Shaping a nanobody against bacterial phosphoglycolate phosphatase

Target, a bacterial phosphoglycolate phosphatase: MKYKLVIFDMDGTILDTLEDLADATNYALHQNGFSERTIDEIRRFVGNGIIKLIERACPENTPDEVRENVRRSFVSYYGEHCADHTKPYEGIPELLQKLRVAGIKCAVDSNKPDFAVKELCSRYFNGLFDFALGSREGCKNKPDAGAVNEIISLLGIDKTEAIFIGDSDVDVQTAFNAGIQCIGVEWGFRGRKFLLEHGAHITVKNTGELSTILGV

Starting nanobody: EVQLVESGGGVVQPGRSLRLSCAASGFSLSWRTMHWVRQAPGKGLEWIGNIEGLGITDYNPSLKSLVTISRDDSTNTLYLQMNSLRAEDTAIYYCAKEYIPKNGKPTRNYLAYWGKGTLVTVSS

The two are predicted to dock like this:
């Protein structure tokens, strides 16, 4: 099968964002009198947007008012520090260049806030994505297929020619809900075992294997 | 380089409304917490409110019914709408950008970047 559109998740797939997310989460917890979380805990909490990340990071039974204060502290810190340690995973910029040379469209579908997705794409992948969509008011986050369907519609691509690349169960479910193929990346936040347990049929160890499957 | 330039000040009659602008350069407003602060003649600084990276606002309770903070990401411009102006609203109005140090400790000077201010005089 030859693909014309490749849609990527961001966190844990094209950008290694974990350290910066953990720093911001732990800053926010500390500002509000809570104990820090380990990086392994934060890794498990990421994937369903900022509200869910903060909900999972806060102690059980935290009042809604206090959780909102933690969220505000997170956003203030992350806004200044979202790129302190963030970097592309090995081989990703090269893969995107190969896809572009091959005439294959590339897009991002992320539960990260839309402005952050666009800023990070500009900073790390300038000119390499045809569309980049994050979390937007009035739109449902992944695993809802809305953003995938929007990208496909705007680019005029048949669903059989689109593929979703992600690192978590949210991405596998998104591809299923959209009716497109999915490849799980083992280098991200979850790993091979988790992806297979959550319905991934194809996983890849590195961008070389991914490049081969995508025909570039 | 971070730069902030306020505009829209001037002389205005009591009871009128005024919208101030703050043009930002060297960074995007989208992810940043921005503040409006004022200083009346002979007085200390008074915090008006802020707008945080996702667009949610918070206000000084004494001013909440009189002011609205907004932004336009396409022009990278911050706004302060002030209504029902009074003589005591005469002040220099500043926009300011937050900065939070990497190590996460409470900052003593986290409003690190300020514009030069724009003067609003409320006078008959």

The target site is mostly helical. It offers a nonpolar patch (Ile50, Val75, Pro113, Phe115), a basic pair (Arg71, Arg72), acidic Glu80 and Glu119, and an aromatic, polar surface around Tyr27, His30, Ser76, Tyr77 and His81. Numbering runs sequentially along each chain and follows no antibody scheme.

Every structure and effect described here comes from a computational prediction of the interface, not from measurement. Each mutant is built from and compared with the reference, meaning the best design so far. Edited residues always belong to the binder, and the residues they contact belong to the target.

Q: In CDR3, Ile100 rests against target Tyr27, Ser76 and Tyr77, Pro101 grazes Tyr77 and His81, and Gly104 grazes Tyr27 and His30. What follows from Ile100→Val, Pro101→Ile and Gly104→Tyr?

A: Predicted binding is reduced, and the mutant cannot be placed reliably on the target. Proline and glycine often set a loop's shape, so replacing both may disturb CDR3.

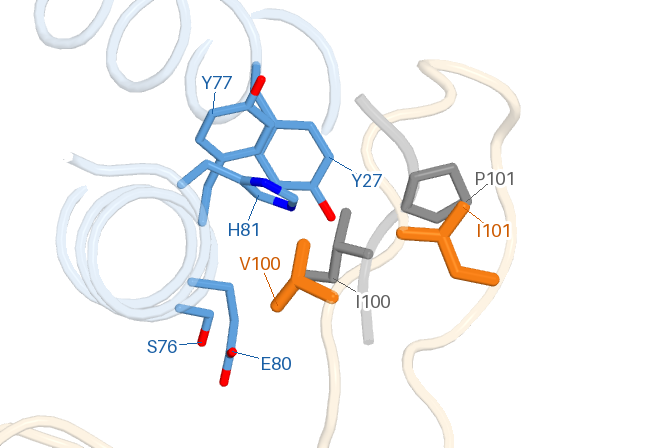
Ile100→Val and Pro101→Ile near target Tyr27, Tyr77 and His81, with old side chains gray, new ones orange and target residues blue. In every panel, a dashed line is a polar contact in that particular model; the text goes by what most predictions agree on, which may be fewer bonds.

Q: Binder Asn50 and Asp58 have no consistent partner, and Gly104 only skims target Tyr27 and His30. What do Asn50→Glu, Asp58→Trp and Gly104→Met do?

A: Predicted binding is essentially unchanged, so the starting design remains the reference. Glu50 forms a salt bridge with target Arg72, Trp58 leans on that arginine, and Met104 meets Tyr27. Added contacts need not bring a net gain.

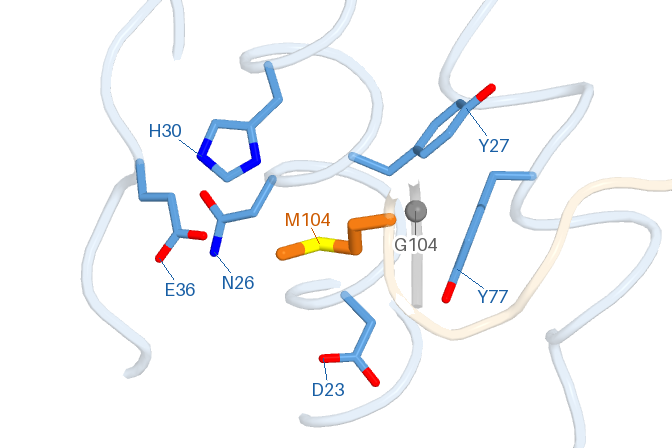
Gly104→Met near target Asn26, Tyr27 and His30.

Q: Leu54 covers target Val75, Ile100 sits against Tyr27, Ser76 and Tyr77, and Lys102 hydrogen-bonds to His85. How does a mutant with Leu54→Met, Ile100→Glu and Lys102→Ser fare?

A: It is a far poorer predicted binder, with no dependable bound arrangement. A plausible cause is the cost of burying a charge at position 100 against the target's tyrosines, though that edit is not tested alone.

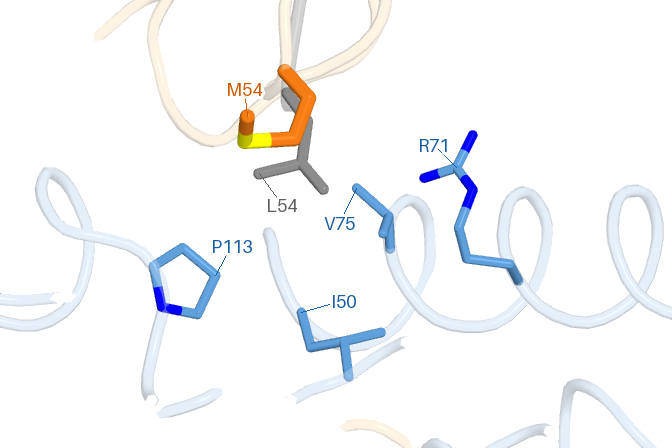
Leu54→Met, overlaid on the reference pose, near target Ile50, Arg71, Val75 and Pro113.

Q: Glu52 lightly touches target Arg72, Ile100 contacts Tyr27, Ser76 and Tyr77, and Pro106 brushes Gln31. What happens with Glu52→Arg, Ile100→Val and Pro106→His?

A: The modelled interface deteriorates. Val100 keeps the isoleucine's contacts and His106 finds no stable partner, while Arg52 brings a positive charge close to target Arg72. Repulsion between those arginines is the likeliest explanation.

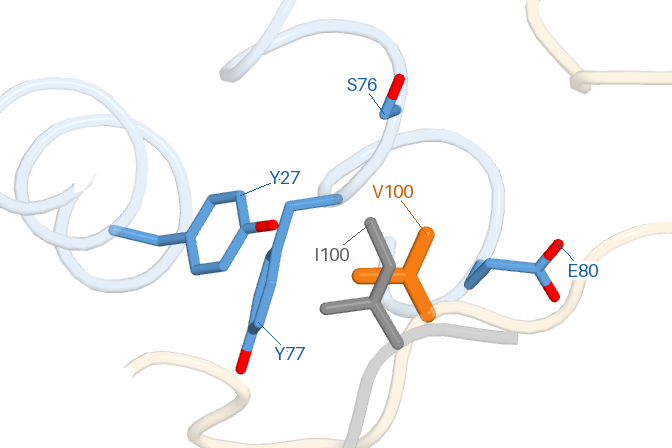
Ile100→Val beside target Tyr27, Ser76, Tyr77 and Glu80.

Q: Ser30 in CDR1 lies against target Phe115, Glu98 just reaches Glu80, and Pro101 skims Tyr77 and His81. What is the effect of Ser30→Phe, Glu98→His and Pro101→Val?

A: Predicted binding is sharply reduced, and the complex is too uncertain for contacts to be read. Crowding at position 30 or a reshaped CDR3 could be responsible.

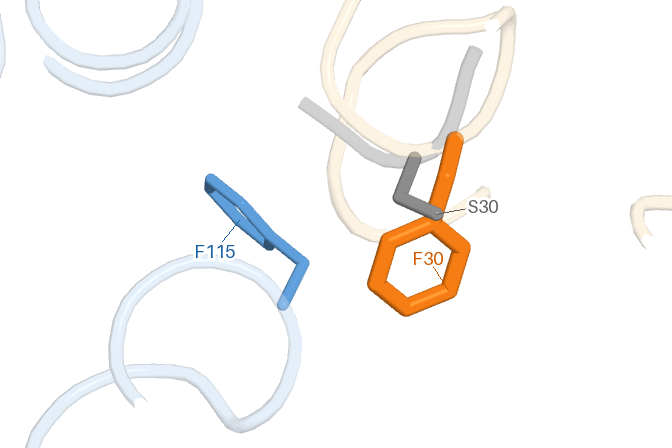
Ser30→Phe beside target Phe115.

Q: Arg32 hydrogen-bonds to the backbone of target Gly79 and pairs with Glu119, Leu54 contacts Val75, and Glu98 grazes Glu80. What comes of Arg32→Tyr, Leu54→Ser and Glu98→Arg?

A: The set is predicted to weaken binding greatly, and no trustworthy pose emerges. Removing a salt bridge and a nonpolar contact together probably leaves too little to locate the binder, and the charge reversal at position 98 may contribute.

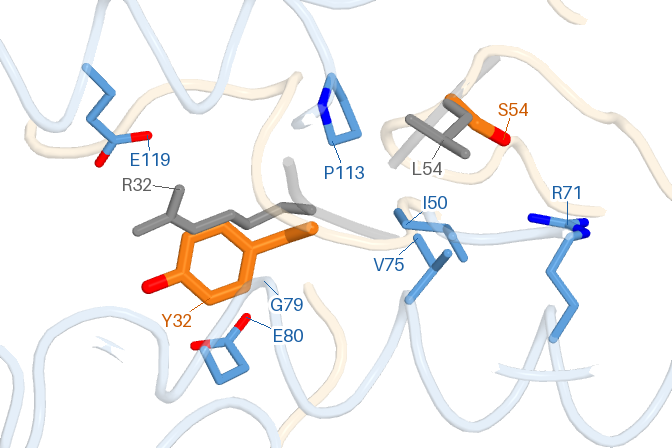
Arg32→Tyr and Leu54→Ser, overlaid on the reference pose, near target Val75, Gly79, Glu80 and Glu119.

Q: Ile56 leans on target Arg72, Glu98 grazes Glu80, and Ile100 meets Tyr27, Ser76 and Tyr77. How do Ile56→Trp, Glu98→His and Ile100→Tyr compare?

A: This mutant is a poorer predicted binder. Trp56 spans target Glu68 and Arg72, and His98 stays marginal. Tyr100 hydrogen-bonds to Ser76 and contacts Glu80 but leaves both target tyrosines, suggesting that a large ring fits this spot less well.

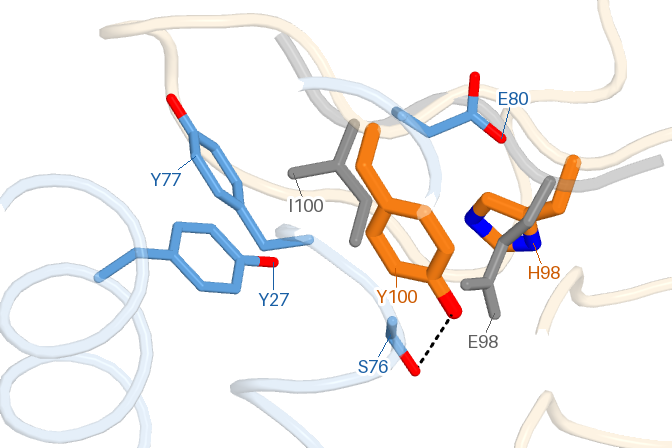
Ile100→Tyr and Glu98→His near target Tyr27, Ser76, Tyr77 and Glu80.

Q: Ile56 contacts target Arg72, Ile100 contacts Tyr27, Ser76 and Tyr77, and Asn109 has no regular partner. What results from Ile56→Val, Ile100→Val and Asn109→Pro?

A: Predicted binding is improved, and this mutant becomes the reference. Val100 retains the packing and a backbone hydrogen bond to target His81, while Val56 and Pro109 touch the target only lightly. Elsewhere, binder Arg32 gains a salt bridge to target Glu80, and binder Glu98 a hydrogen bond to Ser76. Proline may steady CDR3, but the credit belongs to the set.

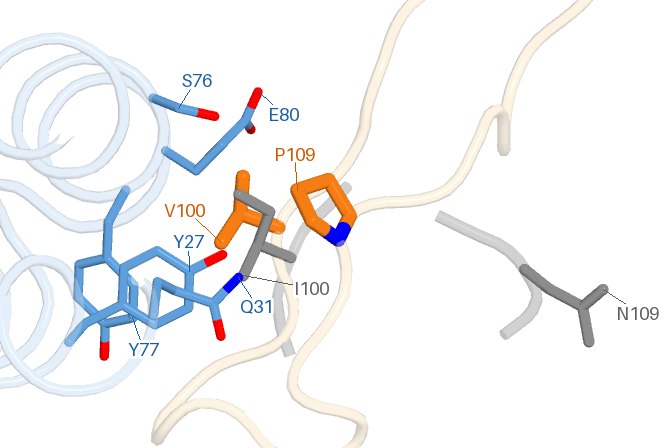
Ile100→Val and Asn109→Pro near target Tyr27, Gln31, Ser76 and Tyr77.

Q: Arg32 now pairs with target Glu80 and Glu119, Thr107 makes a backbone hydrogen bond with Tyr27, and Pro109 brushes Tyr27 and Gln31. What about Arg32→Asn, Thr107→Asn and Pro109→Ile?

A: The modelled interface deteriorates badly. Asn32 hardly reaches target Glu80, Asn107 only grazes Gln31, and Ile109 makes no lasting contact. New hydrogen bonds elsewhere apparently cannot make up for these losses, which include both of the arginine's salt bridges.

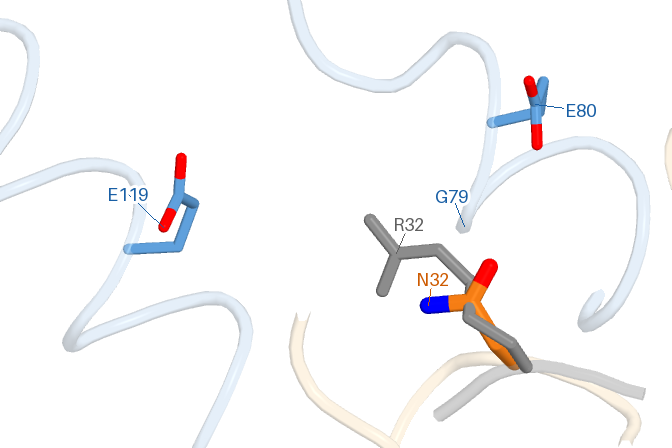
Arg32→Asn near target Gly79, Glu80 and Glu119.

Q: Trp31 lies on target Phe115, Thr33 skims Ser76, and Val100 contacts Tyr27, Ser76 and Tyr77. Where do Trp31→Met, Thr33→Asn and Val100→Leu lead?

A: They are predicted to weaken binding. Met31 contacts target Val75 and Phe115, and Asn33 hydrogen-bonds to Ser76, but binder Leu100 and Glu98 lose their packing and hydrogen bond, respectively, with that serine. The exchange around Ser76 may be unfavorable.

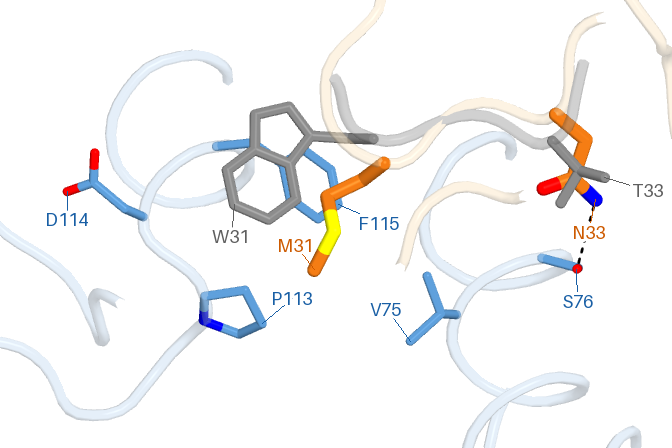
Trp31→Met and Thr33→Asn near target Val75, Ser76 and Phe115.

Q: Leu54 rests on target Arg71 and Val75, Asp58 grazes Arg72, and Pro106 has no steady partner. What do Leu54→Met, Asp58→Ser and Pro106→Tyr yield?

A: They give a better predicted binder, which becomes the reference. Met54 and Ser58 keep their predecessors' contacts. Tyr106 and neighboring binder Lys105 settle against target His30, and binder Trp31 reaches Ile50. The broader packing probably helps, although no edit is isolated.

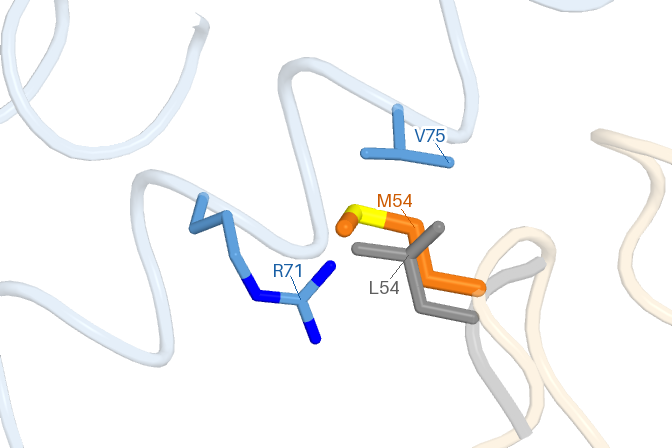
Leu54→Met beside target Arg71 and Val75.

Q: Lys97 forms a salt bridge with target Glu80, Tyr99 lies against the same glutamate, and Tyr106 contacts His30. How do Lys97→Tyr, Tyr99→Thr and Tyr106→His perform?

A: Predicted binding is reduced. Tyr97 and Thr99 both hydrogen-bond to target Glu80, while His106 scarcely meets His30. Neutral hydrogen bonds may be a poor substitute for a complementary charge and aromatic packing.

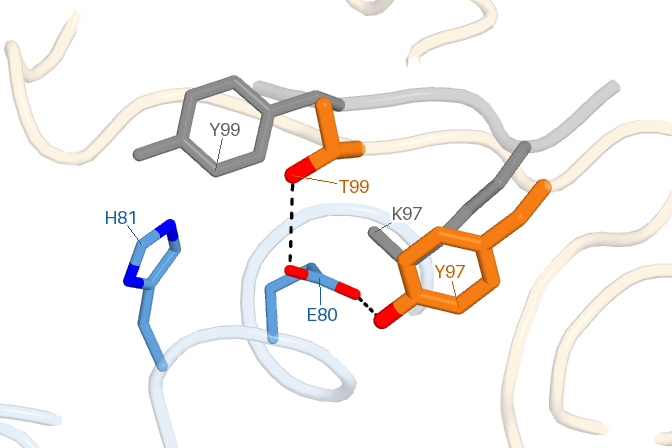
Tyr99→Thr and Lys97→Tyr near target Glu80 and His81.

Q: Ser58 skims target Arg72, Pro101 skims Tyr77 and His81, and Lys105 lies along His30 while pairing with Glu36. What follows from Ser58→Trp, Pro101→Thr and Lys105→Tyr?

A: The result is a poorer predicted binder. Trp58 and Thr101 remain peripheral, while Tyr105 contacts target Asn26, Tyr27 and His30 and makes a backbone hydrogen bond with Gln31. Losing the salt bridge, or the proline's rigidity, may outweigh these gains.

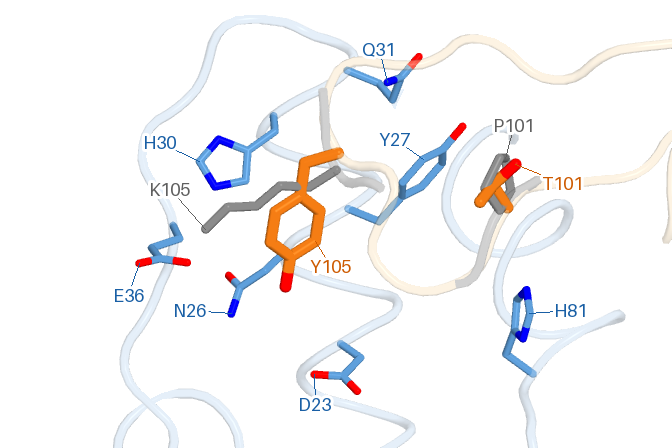
Lys105→Tyr and Pro101→Thr near target Tyr27, His30, Glu36 and His81.

Q: Trp31 covers the target's nonpolar patch, Arg32 holds Gly79 and Glu80, and Tyr106 meets His30. What happens with Trp31→Tyr, Arg32→Ser and Tyr106→Pro?

A: The modelled interface deteriorates. Tyr31 contacts target Phe115 and Glu119, and Pro106 still meets His30, but Ser32 engages nothing consistently. Loss of the arginine is again a likely contributor.

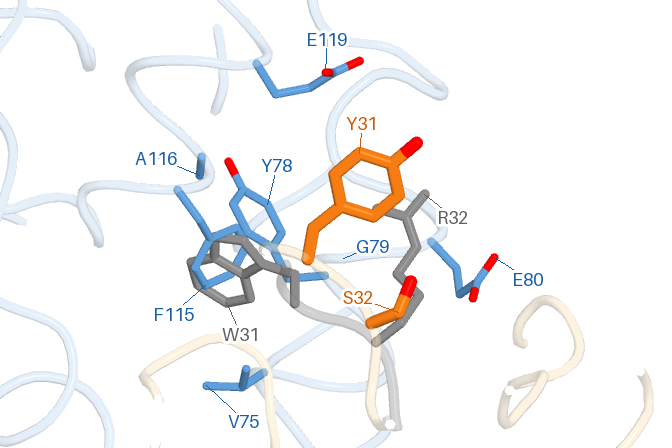
Trp31→Tyr and Arg32→Ser near target Gly79, Glu80, Phe115 and Glu119.

Q: Thr33 has no stable contact, Val100 sits against target Tyr27, Ser76 and Tyr77, and Tyr106 against His30. What is the effect of Thr33→Ile, Val100→Ile and Tyr106→Phe?

A: Together they are predicted to weaken binding. Ile100 keeps the same partners, but Phe106 leaves target His30. Ile33 presses on target Ser76, which loses its hydrogen bond with binder Glu98. Either loss could underlie the decline.

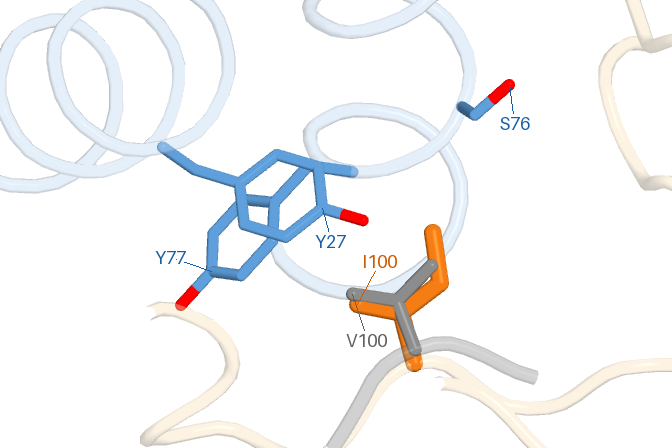
Val100→Ile beside target Tyr27, Ser76 and Tyr77.

Q: Trp31 spans target Ile50, Val75, Pro113 and Phe115, Glu52 pairs with Arg71, and Gly53 brushes Val75. What comes of Trp31→Leu, Glu52→Asp and Gly53→Pro?

A: The modelled interface improves, and all three edits are kept. Leu31 lies against target Glu119, leaving the nonpolar patch to CDR2, where Pro53 contacts Val75 and Phe115 and Met54 reaches Ile50. Asp52 touches Val75 and forms salt bridges with both Arg71 and Arg72. A closer CDR2 fit seems to more than replace the tryptophan.

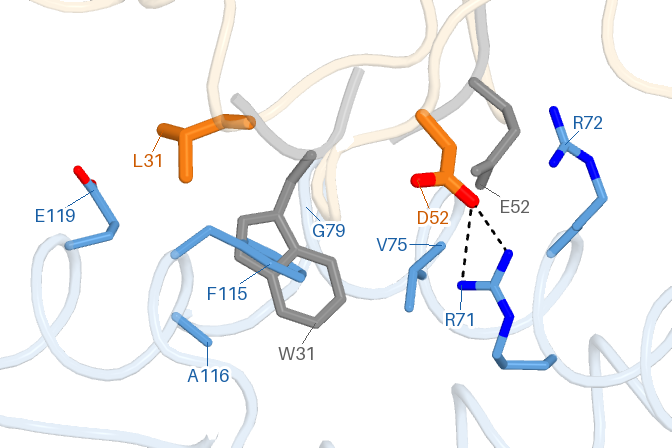
Trp31→Leu and Glu52→Asp near target Arg71, Arg72, Val75, Phe115 and Glu119.

This last mutant is the best overall, a far better predicted binder than the starting design, with a confidently modelled interface. It carries Trp31→Leu, Glu52→Asp, Gly53→Pro, Leu54→Met, Ile56→Val, Asp58→Ser, Ile100→Val, Pro106→Tyr and Asn109→Pro.

Final nanobody: EVQLVESGGGVVQPGRSLRLSCAASGFSLSLRTMHWVRQAPGKGLEWIGNIDPMGVTSYNPSLKSLVTISRDDSTNTLYLQMNSLRAEDTAIYYCAKEYVPKNGKYTRPYLAYWGKGTLVTVSS

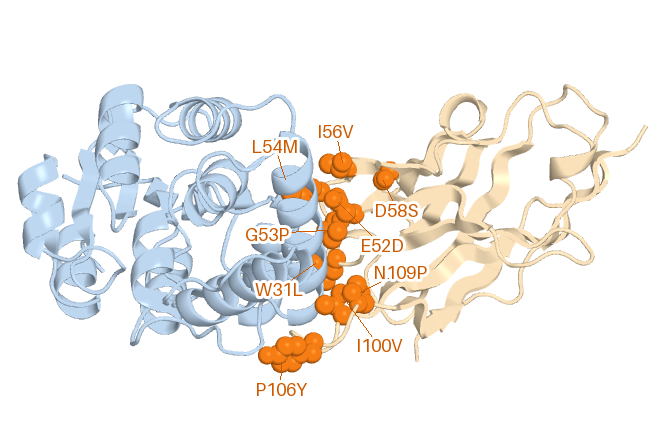
The final complex, with the target pale blue, the binder pale orange and side chains that differ from the start as orange spheres.

Because the edits come in groups, the preferences at single positions are inferences. The predictions favor matching the target's charges: binder Arg32 and Lys97 facing Glu80, Lys105 facing Glu36, and an acidic residue at position 52 facing Arg71 and Arg72. They also favor nonpolar cover for the target's Val75 and Phe115 patch, supplied here by Pro53 and Met54. In CDR3, they favor a compact, branched side chain such as valine at position 100 against target Tyr27, Ser76 and Tyr77, with Glu98 hydrogen-bonded to Ser76 and Tyr106 against His30.

The predictions argue against removing binder Arg32, placing a positive charge at position 52, putting an acid or a large ring at position 100, and replacing Glu98 or Pro101. Every mutant with one of those changes is a poorer predicted binder, even when it gains contacts elsewhere.